Editing a minibinder against a bacterial polymerase nucleotidyl transferase domain-containing protein

Target sequence: MVTGSVASSLQGEPRSTHDIDLVVAIERTDAKKLVEAFPSPGFYLDEKSIMDAIRRQGMFNLIDVNSGDKVDFWMLTNDPFDQSRFARRYTEEVSGMRIAVSSPEDTILAKLRWAKLSGGSEKQFTDALRVYEVQFTKLDMDYLHRWAKKLDVASMFQTLQGEAEVI

Starting binder: MSRRRSRRERRAERAARARRRFFRRLRRGEIPPEQRPLEFLRVLREEAAARGEPADPARELLVAAAFVLAQFDAEALQ

All structures and binding outcomes here come from computer predictions of the complex, not from measurements.

1. If the binder carried A65→E in its third helix, would its predicted binding get stronger? No, it would be far weaker than that of the baseline, here the starting design. The alanine only grazes target L22, F38 and F73, and with glutamate the complex cannot be modelled reliably. A charged side chain probably fits poorly among these nonpolar residues.

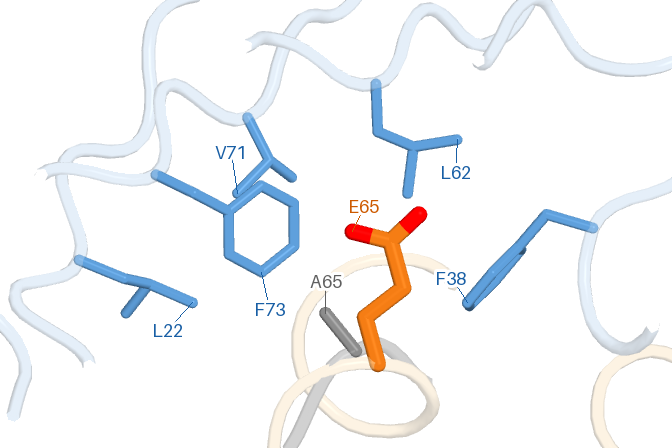
A65→E laid onto the earlier design's pose near target L22, F38 and F73, with the old side chain gray, the new one orange and target residues blue. In every panel, a dashed line is a polar contact in that particular model; the text follows the consensus of the predictions, so the two can differ.

2. How would you characterise the effect of L69→A, also in the third helix? It is strongly unfavourable: predicted binding suffers badly. The leucine rests against V24 on a target strand, while the alanine variant finds no dependable placement. The shorter side chain likely leaves a gap in the hydrophobic interface.

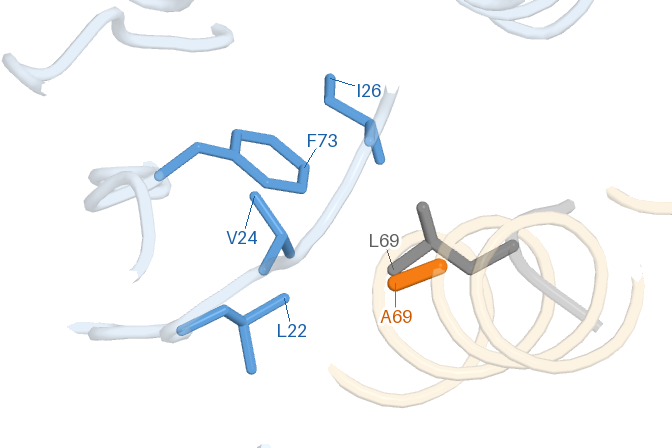
L69→A, shown with target L22, V24, I26 and F73.

3. Is this binder improved by R59→F in the third helix? It appears not; predicted binding worsens. The arginine lies against target V94 and hydrogen-bonds to S95. Phenylalanine touches both but cannot form that bond, and nearby contacts shift, with binder L61 leaving target I20. This spot beside a target loop may prefer a flexible, polar side chain.

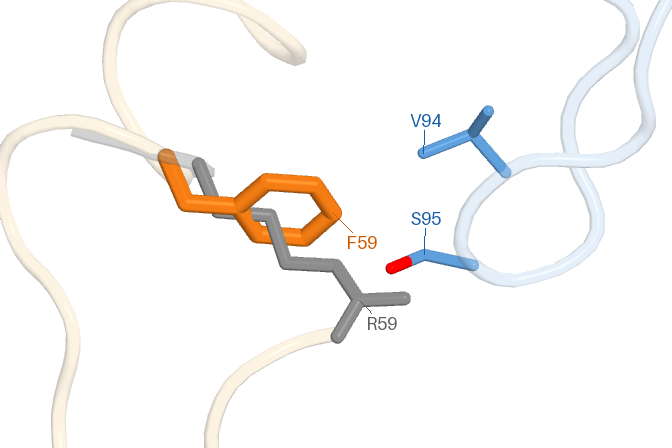
R59→F, shown with target V94 and S95.

4. Would E34→L, in the binder's second helix, strengthen predicted binding? No, it would weaken it sharply. The glutamate sits close to target E36, so removing a like charge might seem helpful, yet the leucine variant yields no trustworthy model of the complex. The contacts do not explain this loss.

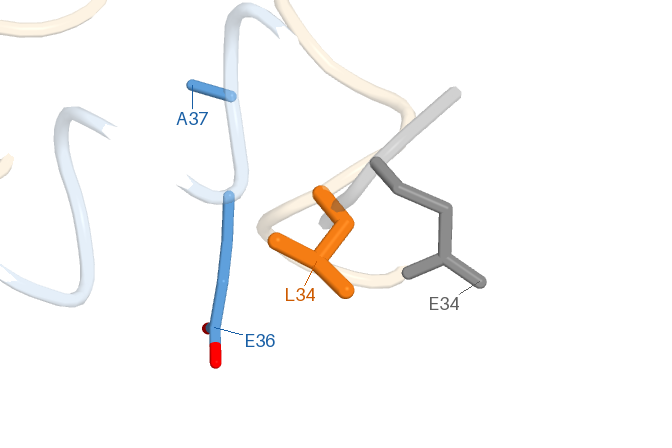
E34→L, shown with target E36 and A37.

5. What is the effect of F72→Y in the third helix? It is very unfavourable: modelled binding falls a long way. The phenylalanine leans on D30, K33 and L34 of a target helix. Tyrosine gives up D30, keeps K33 and L34, and hydrogen-bonds to their backbone. Despite that bonding, the longer, more polar side chain seems to fit the site poorly.

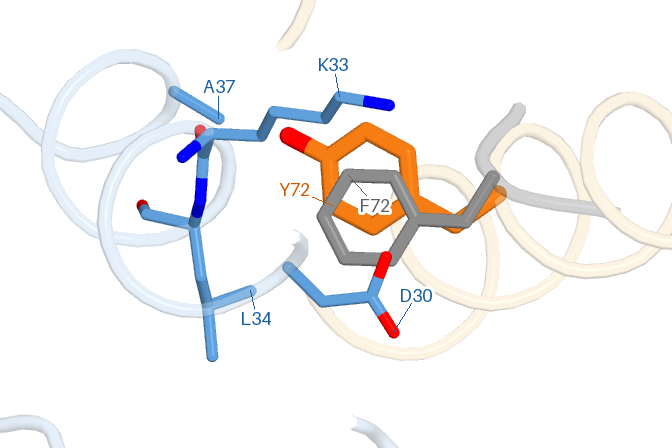
F72→Y, shown with target D30, K33, L34 and A37.

6. Does A64→N, in the third helix, improve the binder? It appears not; predicted binding hardly changes. Asparagine meets target F38 just as alanine does, while binder P33 loses touch with target E36. The position seems to have room for a modest polar group without profiting from it.

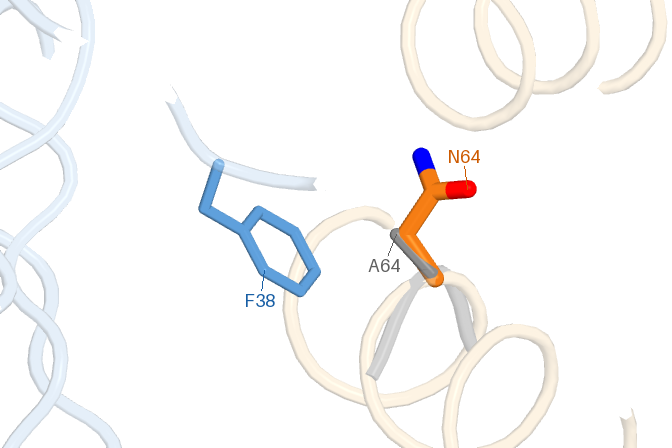
A64→N, shown with target F38.

7. If the binder carried L61→M in its third helix, would binding be expected to get stronger? No, it would weaken instead. The leucine nestles among target I20, L62, D64, D69, K70 and V71. Methionine reaches target F43 but lets go of I20, D69 and K70. Both side chains are hydrophobic, so leucine's branched shape is probably what suits this pocket.

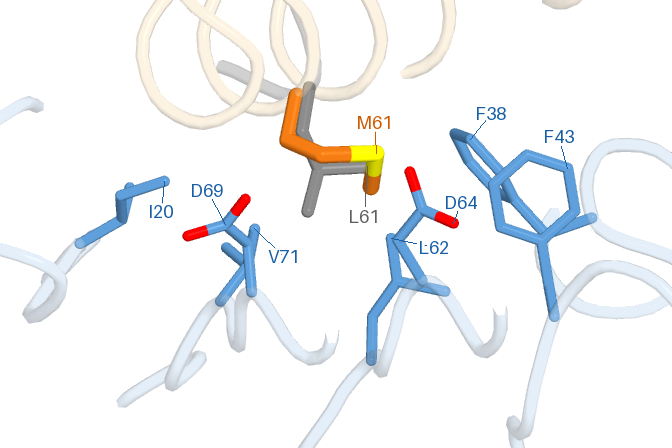
L61→M, shown with target I20, F43, L62, D64, D69 and V71.

8. How does L38→A, in the second helix, affect binding? It is neutral: predicted binding is essentially unaltered. The leucine touches target F43, whereas alanine makes no lasting contact with the target. This particular hydrophobic contact apparently contributes little.

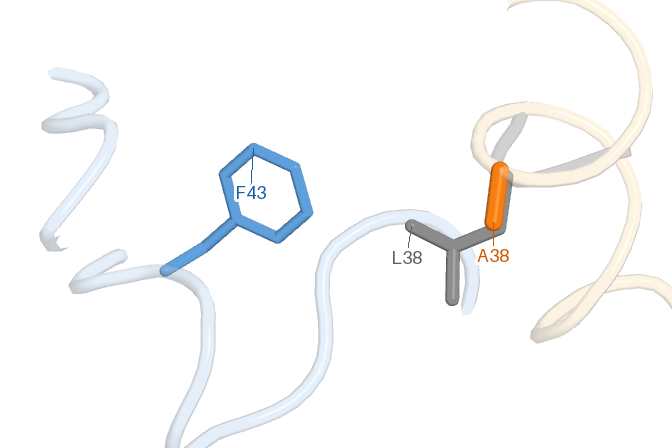
L38→A, shown with target F43.

9. Is the binder improved by P33→G in the second helix? It appears not; computed binding declines. The proline sits against target E36, but glycine only brushes target A37, and binder E34 also moves away from E36. Step 6 loses the proline's contact without harm, so the cost here may come from swapping a rigid residue for a very flexible one.

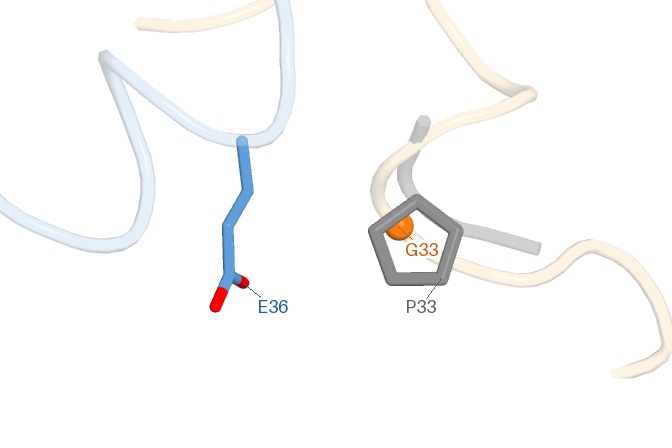
P33→G, shown with target E36.

10. Would E34→V, in the second helix, make predicted binding stronger? No, it would make it weaker. Valine removes the like-charge pairing with target E36 but only skims E36 and A37, and binder P33 slips off E36. Both hydrophobic replacements at position 34 do worse than glutamate, which hints that this spot is better left polar.

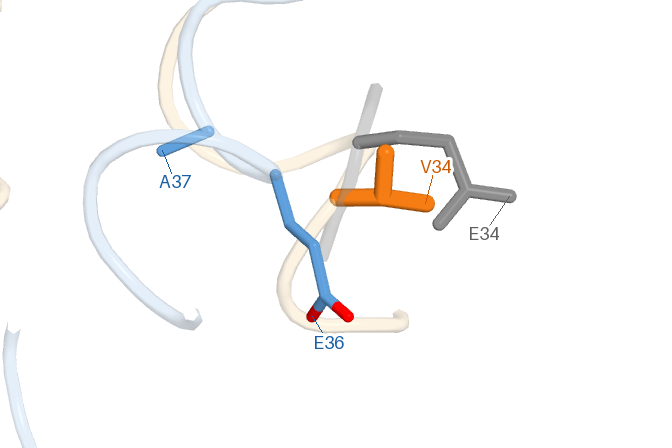
E34→V, shown with target E36 and A37.

11. How would you characterise the effect of F72→L in the third helix? It is favourable: predicted binding improves, and this design becomes the baseline. Leucine keeps phenylalanine's partners, target D30, K33 and L34, so these contacts alone do not account for the gain. Taken with step 5, the result suggests that a smaller nonpolar side chain settles against this helix more comfortably than an aromatic ring.

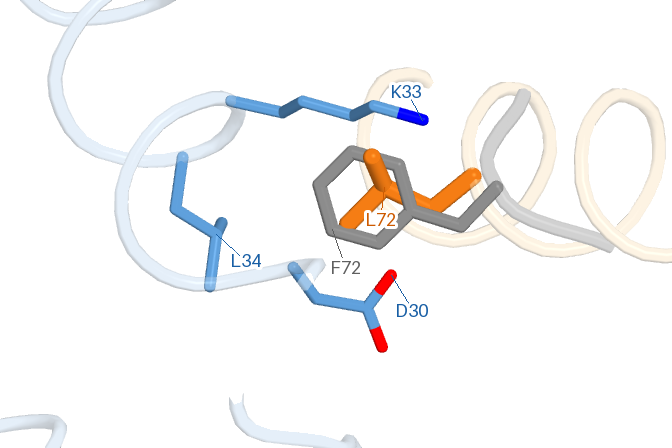
F72→L, shown with target D30, K33 and L34.

12. Is the new baseline improved by A65→V in the third helix? It appears not; modelled binding stays level. Alanine lies just within reach of target L22, F38, V71 and F73, and valine presses more firmly on F38 and F73. Binder V63 gains target S95, but binder L61 loses target L62 and K70, and binder L69 loses target V24. The gains and losses may cancel.

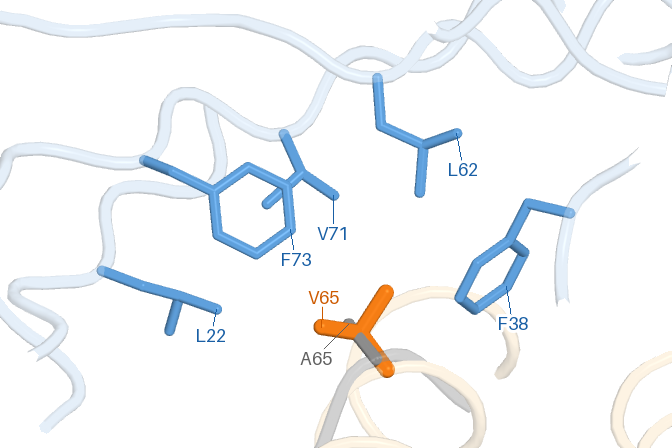
A65→V, shown with target L22, F38, L62, V71 and F73.

13. If the binder carried F40→L in its second helix, would predicted binding get stronger? No, it would stay about the same. In the baseline the phenylalanine touches target M97, while leucine has no consistent target partner. Binder F23 meets M97 instead, which may compensate, and binder E34 picks up target P39.

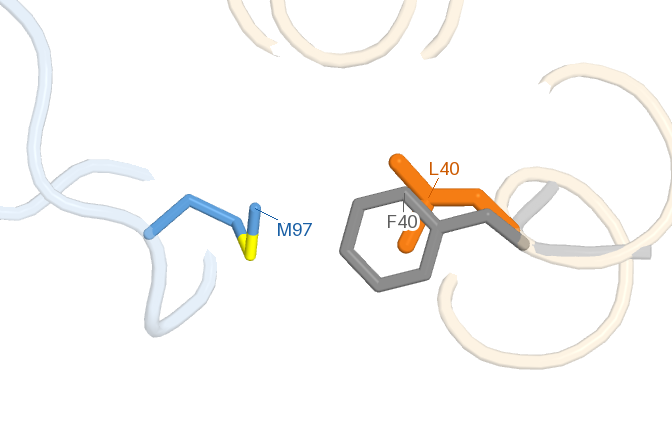
F40→L, shown with target M97.

14. What is the effect of P37→V in the second helix? It is favourable: computed binding improves, and the edit joins F72→L in the baseline. The proline contacts target A37 and F38. Valine keeps both and extends to target F43, which binder L38 no longer touches. Its branched nonpolar side chain probably covers this aromatic patch better, though removing proline may also let the backbone adjust.

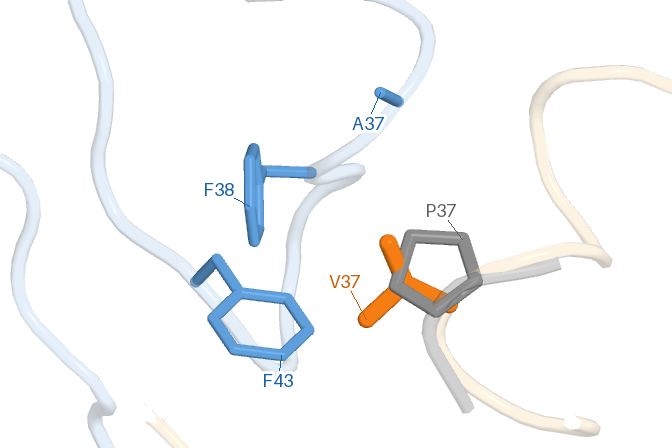
P37→V, shown with target A37, F38 and F43.

15. Does L72→K, in the third helix, improve the binder? It appears not; predicted binding worsens. Lysine forms a salt bridge with target D30 but abandons leucine's contacts with K33 and L34. Elsewhere, binder L69 loses target F73 and binder A64 gains target F38. The charge pair seemingly cannot replace a nonpolar fit against the target helix.

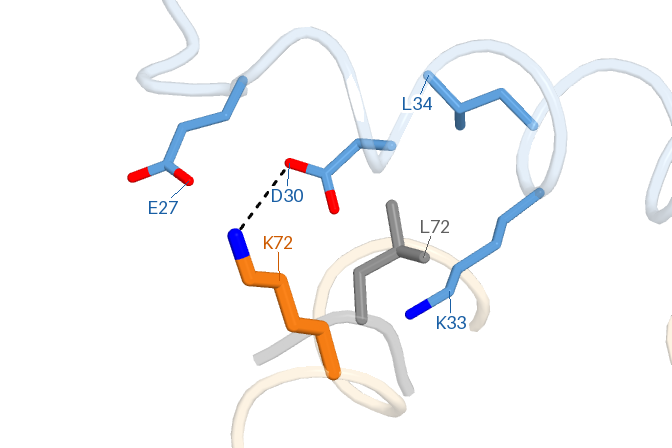
L72→K, shown with target E27, D30, K33 and L34.

16. Would V63→L, in the third helix, strengthen predicted binding? No, it would stay much the same. Valine contacts target V94, S95 and M97, and leucine retains V94 and M97. Binder R59 regains its hydrogen bond to S95 and binder A64 meets target F38, while binder L61 loses target I20. Either aliphatic side chain seems adequate here.

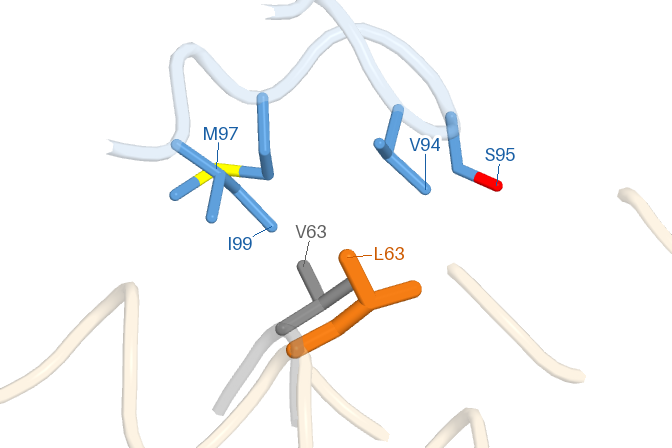
V63→L, shown with target V94, S95, M97 and I99.

The best design overall carries F72→L and P37→V. It is predicted to bind far better than the starting binder, and its interface is modelled with confidence.

Final binder: MSRRRSRRERRAERAARARRRFFRRLRRGEIPPEQRVLEFLRVLREEAAARGEPADPARELLVAAAFVLAQLDAEALQ

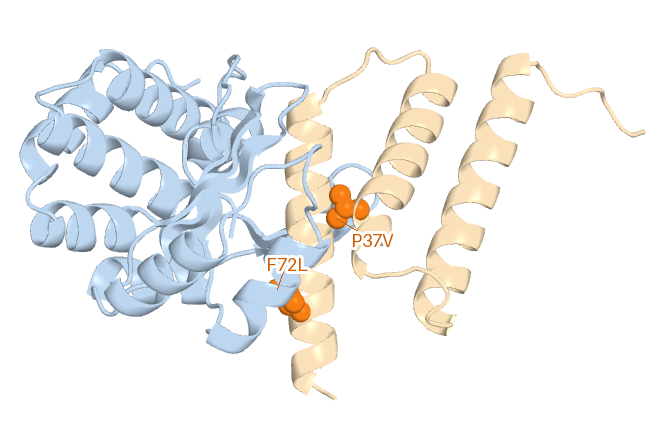
The whole final complex, with the target pale blue, the binder pale orange and the side chains that differ from the start as orange spheres.

For this target, the predictions favour a largely hydrophobic face on the binder's third helix. Leucine is preferred at binder position 61, in the pocket around target I20, L62 and V71, and at 69, against target V24 and F73. It is also the best residue tried at 72, against target D30, K33 and L34. Binder position 65 suits a small nonpolar side chain, either alanine or valine. In the second helix, valine is favoured at 37, over target A37, F38 and F43.

Around this core, the predictions favour keeping binder P33, E34 and R59, although the reasons are less clear: the final design retains R59 without its hydrogen bond to target S95. Binder positions 38, 40, 63 and 64 tolerate the edits tried. The final model also shows binder R19 hydrogen-bonding to the backbone of target S95, binder A58 making a backbone hydrogen bond to target D69, and binder E75 forming a salt bridge with target K33, but no step edits those binder residues.

The predictions argue against a negative charge at binder position 65, shortening 69 to alanine, methionine at 61, phenylalanine at 59, glycine at 33 and hydrophobic replacements at 34. They also disfavour tyrosine and lysine at 72, where a close nonpolar fit appears to be worth more than an added hydrogen bond or salt bridge.